Scientist: The target is the addiction module toxin RelE from Rhodoplanes, and the binder is an antibody Fv.

Target: MTRRVVVRPQARLELAAASDWYDEHAPGVGDDLLRAFETTIARLQRNPFRFQVVHRNLRRAGLGKFPYGLFYTVSETDIIIVACIHASRDPKFWKSRV

Starting design: VH: EVQLQESGPSLVKPSQTLSLTCSVTGDSNTRYQDSWIRKFPGNKLEYMGYIKDGGDTSYHPSLKSRISITRDTSKNQYYLQLNSVTTEDTATYYCARQDLRYWGQGTSVTVSS VL: DIVLTQSPATLSVTPGDSVSLSCRASQSVLMSLHWYQQKSHESPRLLIKYMFVLRSGIPSRFSGSGSGTDFTLSINSVETEDFGMYFCQQDFELPYTFGGGTKLEIK

Backbone model:
Amino acid sequence: MTRRVVVRPQARLELAAASDWYDEHAPGVGDDLLRAFETTIARLQRNPFRFQVVHRNLRRAGLGKFPYGLFYTVSETDIIIVACIHASRDPKFWKSRV
Amino acid sequence: EVQLQESGPSLVKPSQTLSLTCSVTGDSNTRYQDSWIRKFPGNKLEYMGYIKDGGDTSYHPSLKSRISITRDTSKNQYYLQLNSVTTEDTATYYCARQDLRYWGQGTSVTVSS
Amino acid sequence: DIVLTQSPATLSVTPGDSVSLSCRASQSVLMSLHWYQQKSHESPRLLIKYMFVLRSGIPSRFSGSGSGTDFTLSINSVETEDFGMYFCQQDFELPYTFGGGTKLEIK
């Protein structure tokens, strides 16, 4: 049984903002970031424990070539995406999501 | 702002070739996936095909034998040719860029004797 | 070919109502499901990419959700400018396909 993916509202906003930023600087690159997100989600659905815990129950996946961390937790039924944050941001921004 | 405009004939006779031009302003067309879409009477949309940055094309299987999409980067234009048209090709034709983010206004084409 | 089935075909509502439009794919398209609006006499306009990513300039009353084969576009408190056709589209595999559309109309 494949876990359902739930993207929290703040993570949705962060993904959209990142995508918009890349499109403004290089048209089409924002869609590449969203495709990397889709690929990462598919990998997590196959093995949600693929990445080690980085804080409490929070795990971090990469977004292909993009300098963003995709932060998530795993329950019995769900993979919960809690943040999508640029690697240069203070860790407090994603640690507070759990 | 990126703007797209279709141009070409509004009436084409059966068995002829339909030729449309998409003119793009406000951006270069060398870095994008450029597409043609049509809307039939009855509001059904069909993705006809695209041309990628680098020149690779992909076409809807039902159109493969008679469609061609080409690009002229120096004019910031790309083109649709559809050979051997029938009345079933009557539709509004749209050009679109960047994974259908930017759309032209559409041009109505009727295939009739 | 991946068939996208939209329901209902027509949805009649009063401004201020909240509505949900359904798109069902004949096989999984993962998150590669996108939503477009087309008003009378206008070109299609991209609302949502990758199931839930709202494009810049689209009002926040629009949202998307779903999983693999079952997708929903939600409009919270419909405004008069929202009436028109809504299409889902997949680009997971060729040929890319559109749903048949849902017409959102005033009751």

How does it sit?

Colleague: The structures and binding outcomes here are all computational predictions, computed for each variant rather than measured. Numbering is sequential along each chain; antibody residues carry VH or VL, and the rest are the target's. VL CDR-L1 and CDR-L2 cover a largely helical surface including Leu34, Phe37 and Glu38, while VH reaches Asp23 and the loop at Pro27.

Scientist: What does tyrosine in place of VL Met31 do? This CDR-L1 methionine lies against Phe37, Glu38 and Ile41, its backbone hydrogen-bonding to Glu38.

Colleague: The design ranks far lower. Tyrosine keeps Ile41 and bonds to Val5's backbone, but loses Phe37 and Glu38. VH Gln98 gains a bond to Gly28's backbone. The rigid ring probably fits less well than flexible methionine.

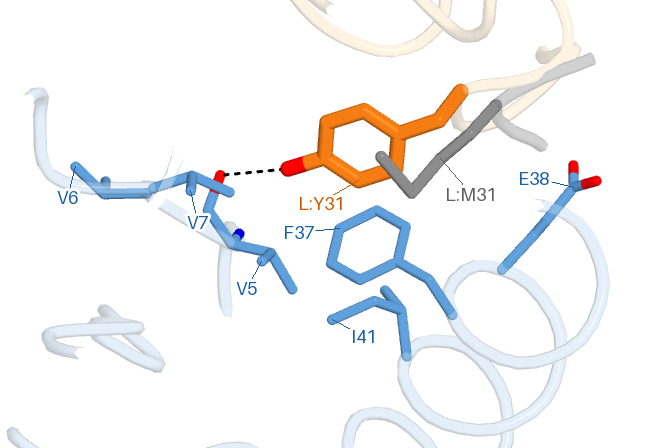
Tyrosine (orange) in place of VL Met31 (gray), with target residues in blue, including Val5, Phe37, Glu38 and Ile41. Dashes in these pictures mark polar contacts in a single prediction; the discussion ignores those that don't recur across predictions.

Scientist: And leucine in place of VL Ser32, which hydrogen-bonds to Glu38 through backbone and side chain?

Colleague: Predicted binding is much weaker, and the model cannot place the antibody reliably. Leucine lacks the hydroxyl and may crowd Glu38.

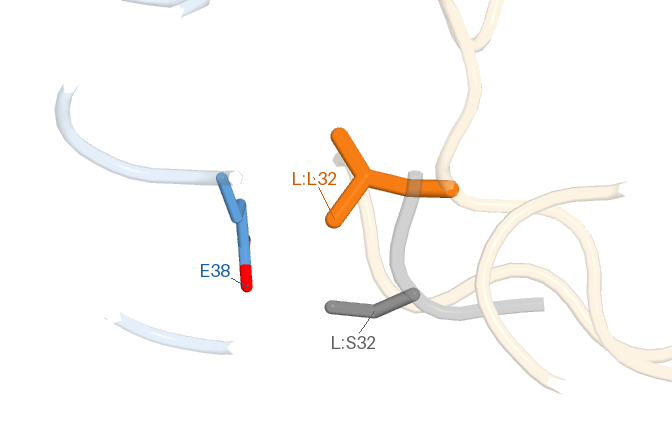
Leucine in place of VL Ser32, with Glu38.

Scientist: In CDR-L2, what about aspartate in place of VL Tyr50? The tyrosine covers Leu34, Arg35 and Glu38 and hydrogen-bonds to Arg35.

Colleague: That is predicted to destabilize the complex severely. No dependable arrangement emerges; presumably losing the ring and adding negative charge near Glu38 both hurt.

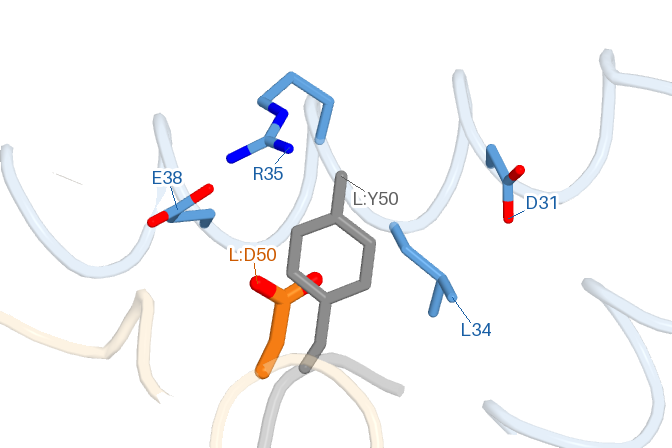
Aspartate in place of VL Tyr50, with Asp31, Leu34, Arg35 and Glu38.

Scientist: How about threonine in place of VH Asp27, a CDR-H1 residue without lasting target contact?

Colleague: It is predicted to be tolerated, leaving the incumbent, the best design so far, unchanged. Threonine makes no lasting contact either.

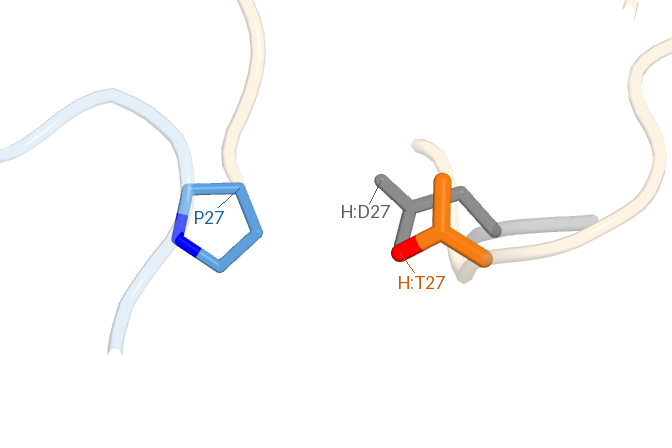
Threonine in place of VH Asp27, with Pro27.

Scientist: What of asparagine in place of VH Asp99? This CDR-H3 aspartate sits near the target's Asp31.

Colleague: It ranks higher and becomes the incumbent. Asparagine only grazes Asp31 and Arg35, so the benefit likely comes from removing repulsion while keeping the shape.

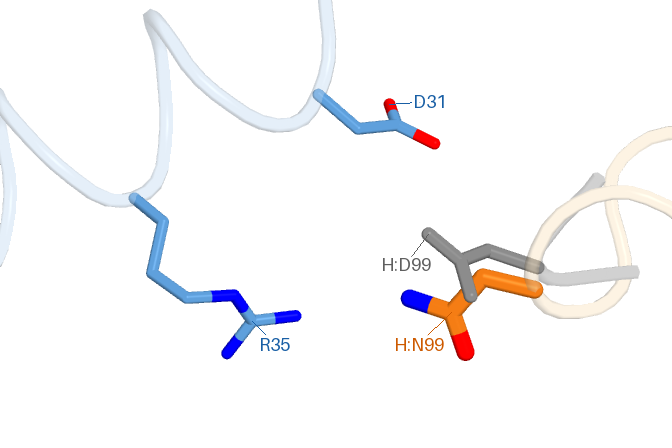
Asparagine in place of VH Asp99, with Asp31 and Arg35.

Scientist: Now take glutamate in place of VH Thr30, tryptophan in place of VL Phe52 and glutamate in place of VL Phe92. VH Thr30 has no steady contact, VL Phe52 nestles among Val7, Arg12, Leu15 and Phe37, and VL Phe92 brushes Glu38.

Colleague: Together they are predicted to diminish binding sharply, and the docking becomes uncertain. Tryptophan may be oversized, or glutamate may repel Glu38; the mutations cannot be separated.

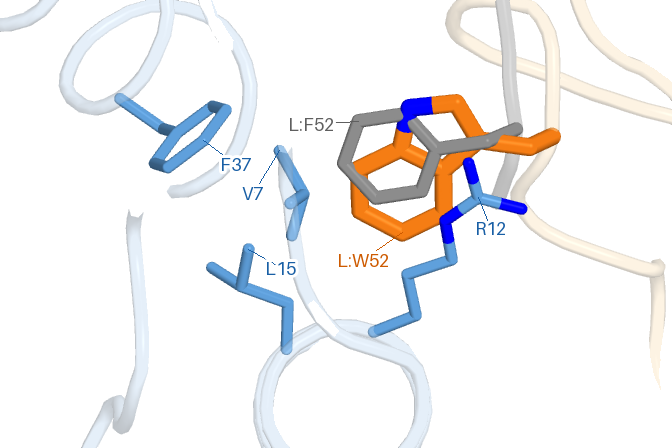
Tryptophan in place of VL Phe52, with Val7, Arg12, Leu15 and Phe37.

Scientist: And arginine in place of VL Phe92, that CDR-L3 residue brushing Glu38?

Colleague: Predicted binding is stronger, and the arginine is carried forward. It forms a salt bridge with Glu38, apparently turning a marginal contact into useful charge pairing.

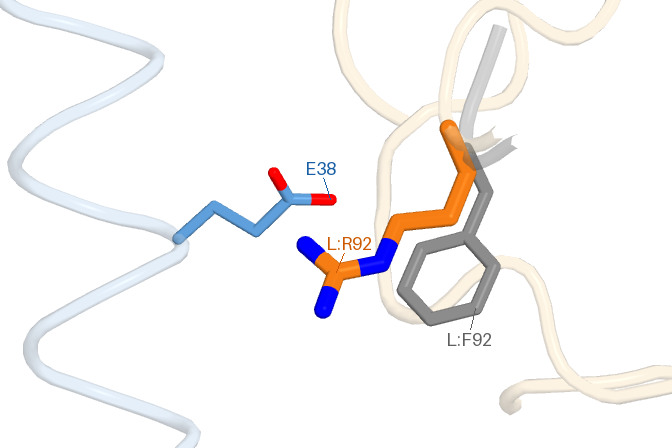
Arginine in place of VL Phe92, with Glu38.

Scientist: Consider tyrosine in place of VH Asn99, leucine in place of VL Val53 and asparagine in place of VL Arg92. The old residues respectively skim Asp31 and Arg35, contact Ala16 and Leu34, and pair with Glu38.

Colleague: This design ranks far below the incumbent. Tyrosine meets Asp31, leucine keeps only Leu34, and the salt bridge disappears. VL Met31 and VL Gly64 lose backbone bonds to Glu38 and Arg12, and VL Phe52 leaves Leu15, suggesting that VL shifts.

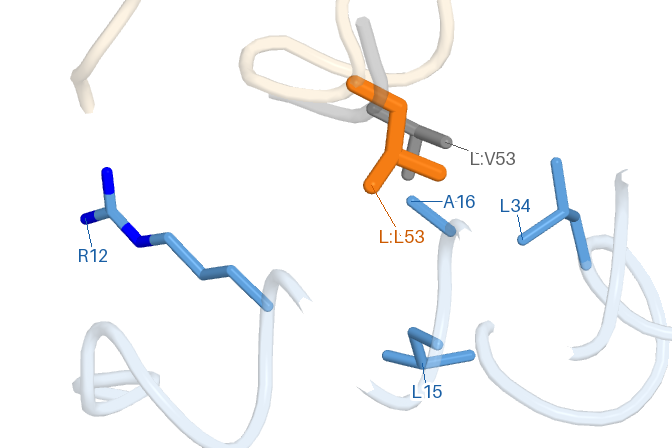
Leucine in place of VL Val53, with Arg12, Leu15, Ala16 and Leu34.

Scientist: What happens with leucine in place of VH Arg101, which forms salt bridges with Asp23 and Asp31?

Colleague: The ranking hardly moves, so the arginine stays. Leucine has no steady contact, while VL Lys49 picks up Leu34. Perhaps those bridges contribute little, or the new contact compensates.

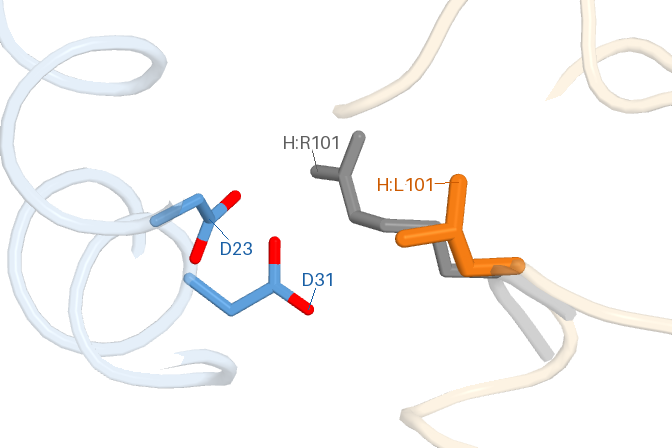
Leucine in place of VH Arg101, with Asp23 and Asp31.

Scientist: Next come asparagine in place of VH Asp27, lysine in place of VH Arg101 and isoleucine in place of VL Ser32. Currently these graze Pro27, pair with Asp23 and Asp31, and hydrogen-bond to Glu38, respectively.

Colleague: The set is predicted to be very damaging. Asparagine still grazes Pro27 and lysine retains Asp23. Isoleucine touches Glu38 without hydrogen bonding, and VL Met31 loses its backbone bond. Earlier single mutations at these positions make isoleucine the likeliest cause.

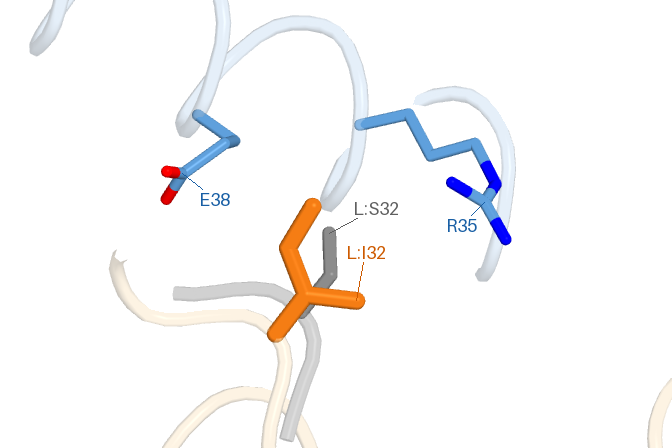
Isoleucine in place of VL Ser32, with Arg35 and Glu38.

Scientist: What about glutamine in place of VH Asn99, valine in place of VL Leu30 and glutamate in place of VL Met31? The asparagine skims Asp31 and Arg35, the leucine touches Glu38, and the methionine spans Phe37, Glu38 and Ile41.

Colleague: Predicted binding is far weaker, with no trustworthy placement. An acid beside Glu38 and hydrophobic residues is a plausible cause, though it isn't isolated.

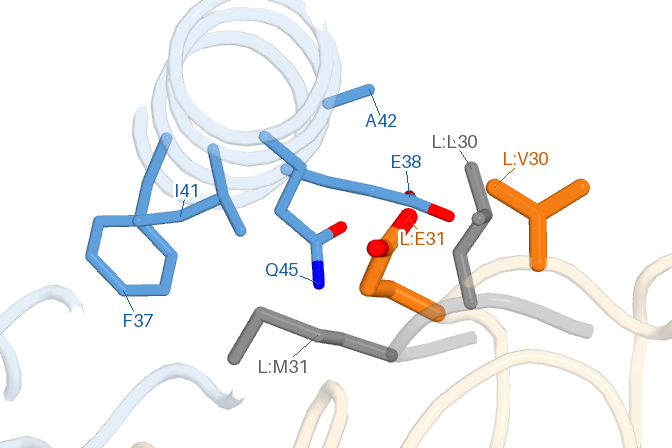
Glutamate in place of VL Met31 and valine in place of VL Leu30, with Phe37, Glu38 and Ile41.

Scientist: Suppose we have valine in place of VL Met31, glutamine in place of VL Ser32 and phenylalanine in place of VL Tyr50. All currently contact Glu38; methionine also reaches Phe37 and Ile41, and tyrosine Leu34 and Arg35.

Colleague: They are predicted to destabilize the complex greatly. Valine misses Phe37, and phenylalanine keeps the ring contacts. VL Lys49 gains Leu34, but hydrogen bonds from these positions to Glu38 and Arg35 vanish, as does VL Gly64's to Arg12. Those losses probably add up.

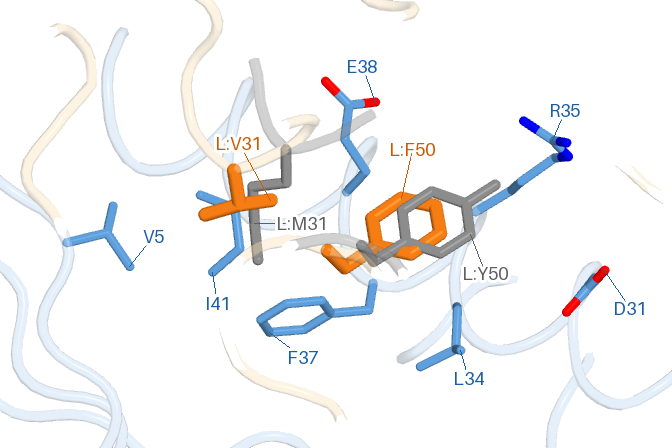
Phenylalanine in place of VL Tyr50 and valine in place of VL Met31, with Leu34, Arg35, Phe37, Glu38 and Ile41.

Scientist: And methionine in place of VL Leu30, which rests against Glu38?

Colleague: It ranks about level and isn't adopted. Methionine additionally reaches Ala42, seemingly too small a gain to matter.

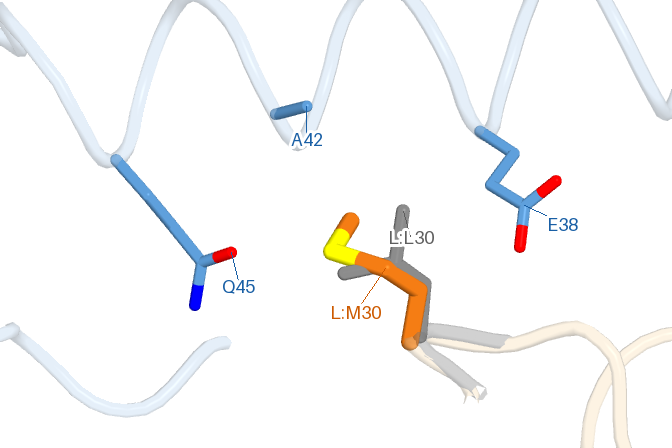
Methionine in place of VL Leu30, with Glu38, Ala42 and Gln45.

Scientist: How does glycine in place of VL Val53 fare? The valine sits against Ala16 and Leu34.

Colleague: It is predicted to diminish binding greatly. Glycine merely brushes Arg12; VL Phe52 picks up Leu34, and VL Tyr50 loses Arg35. Removing the side chain probably leaves a gap and loosens CDR-L2.

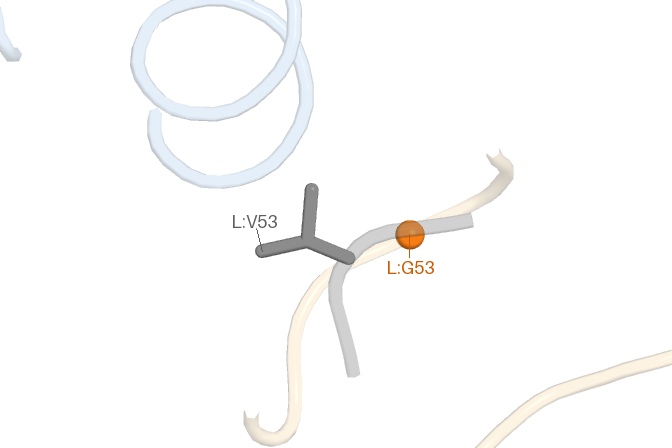
Glycine in place of VL Val53, with the old binder overlaid on the new pose and no target residue close enough to draw.

Scientist: Take glycine in place of VH Asn29, tyrosine in place of VH Gln98 and methionine in place of VL Leu30. The asparagine has no steady contact, the glutamine hydrogen-bonds to Asp23 and touches Gly28, and the leucine touches Glu38.

Colleague: The combination is predicted to boost binding, and all three join the incumbent. Glycine grazes Pro27, tyrosine lies against Pro27 and Gly28, and methionine adds Ala42. Aromatic rings suit proline, and methionine alone was neutral, but the credit remains shared.

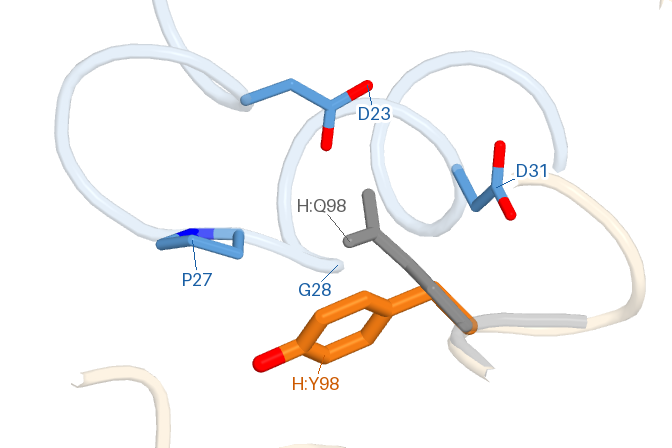
Tyrosine in place of VH Gln98, with Asp23, Pro27 and Gly28.

Scientist: What about isoleucine in place of VH Gln33, which has no regular target contact?

Colleague: Predicted binding is essentially unchanged, and the incumbent stands. Isoleucine also stays clear of the target, which likely explains it.

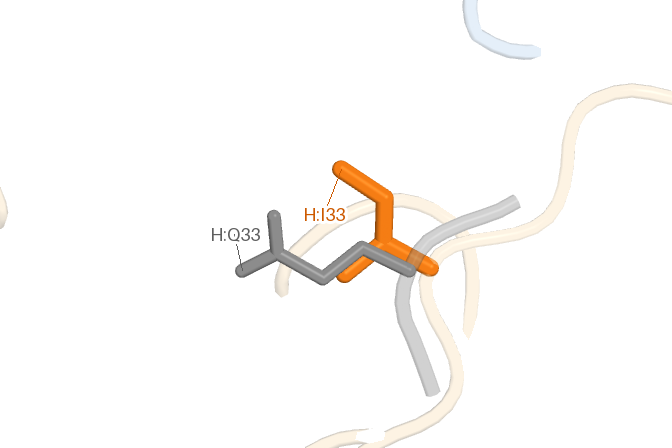
Isoleucine in place of VH Gln33, with no target residue close enough to draw.

Scientist: And arginine in place of VL Met31, tyrosine in place of VL Phe52 and methionine in place of VL Leu54? The old residues respectively contact Phe37, Glu38 and Ile41; fit among Val7, Arg12, Leu15 and Phe37; and skim Ala16.

Colleague: That ranks much lower. Arginine keeps Ile41 and bonds to Gln45, tyrosine loses Leu15, and methionine still skims Ala16. VL Lys49 gains Leu34 and VL Ser56 bonds to Asp20, but VL positions 30 to 32 all lose Glu38, which probably outweighs those gains.

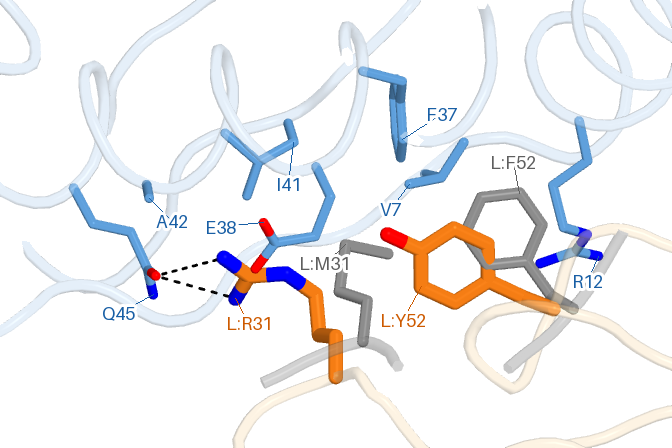
Tyrosine in place of VL Phe52 and arginine in place of VL Met31, with Val7, Arg12, Phe37, Glu38, Ile41 and Gln45.

Scientist: Which design is best overall?

Colleague: The one carrying VH Gly29, VH Tyr98, VH Asn99, VL Met30 and VL Arg92. It ranks far higher than the start, with a confidently predicted interface.

Final design: VH: EVQLQESGPSLVKPSQTLSLTCSVTGDSGTRYQDSWIRKFPGNKLEYMGYIKDGGDTSYHPSLKSRISITRDTSKNQYYLQLNSVTTEDTATYYCARYNLRYWGQGTSVTVSS VL: DIVLTQSPATLSVTPGDSVSLSCRASQSVMMSLHWYQQKSHESPRLLIKYMFVLRSGIPSRFSGSGSGTDFTLSINSVETEDFGMYFCQQDRELPYTFGGGTKLEIK

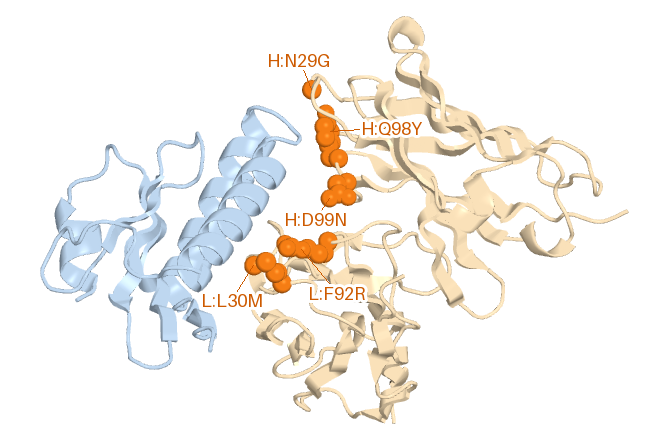
The final complex, with the target pale blue, the binder pale orange and side chains differing from the start as orange spheres.

Scientist: So what does this target want?

Colleague: The predictions favor surrounding Glu38 with hydrogen bonds from small, polar VL Ser32 and the VL Met31 backbone, plus positive charge from VL Arg92. They favor hydrophobic cover nearby: flexible VL Met31 on Phe37 and Ile41, aromatic VL Tyr50 over Leu34 and Arg35, and compact VL Val53 against Ala16 and Leu34. VL Phe52 and VH Tyr98 supply rings near Leu15 and Pro27, though neither was varied alone.

Near Asp31, neutral VH Asn99 is preferred to an acid, while VH positions 27, 33 and 101 and VL position 30 allow some latitude. The predictions argue against acids facing Asp31 or Glu38, larger residues at VL position 32, and replacing VL Met31 or stripping away the CDR-L2 side chains that cover Leu34.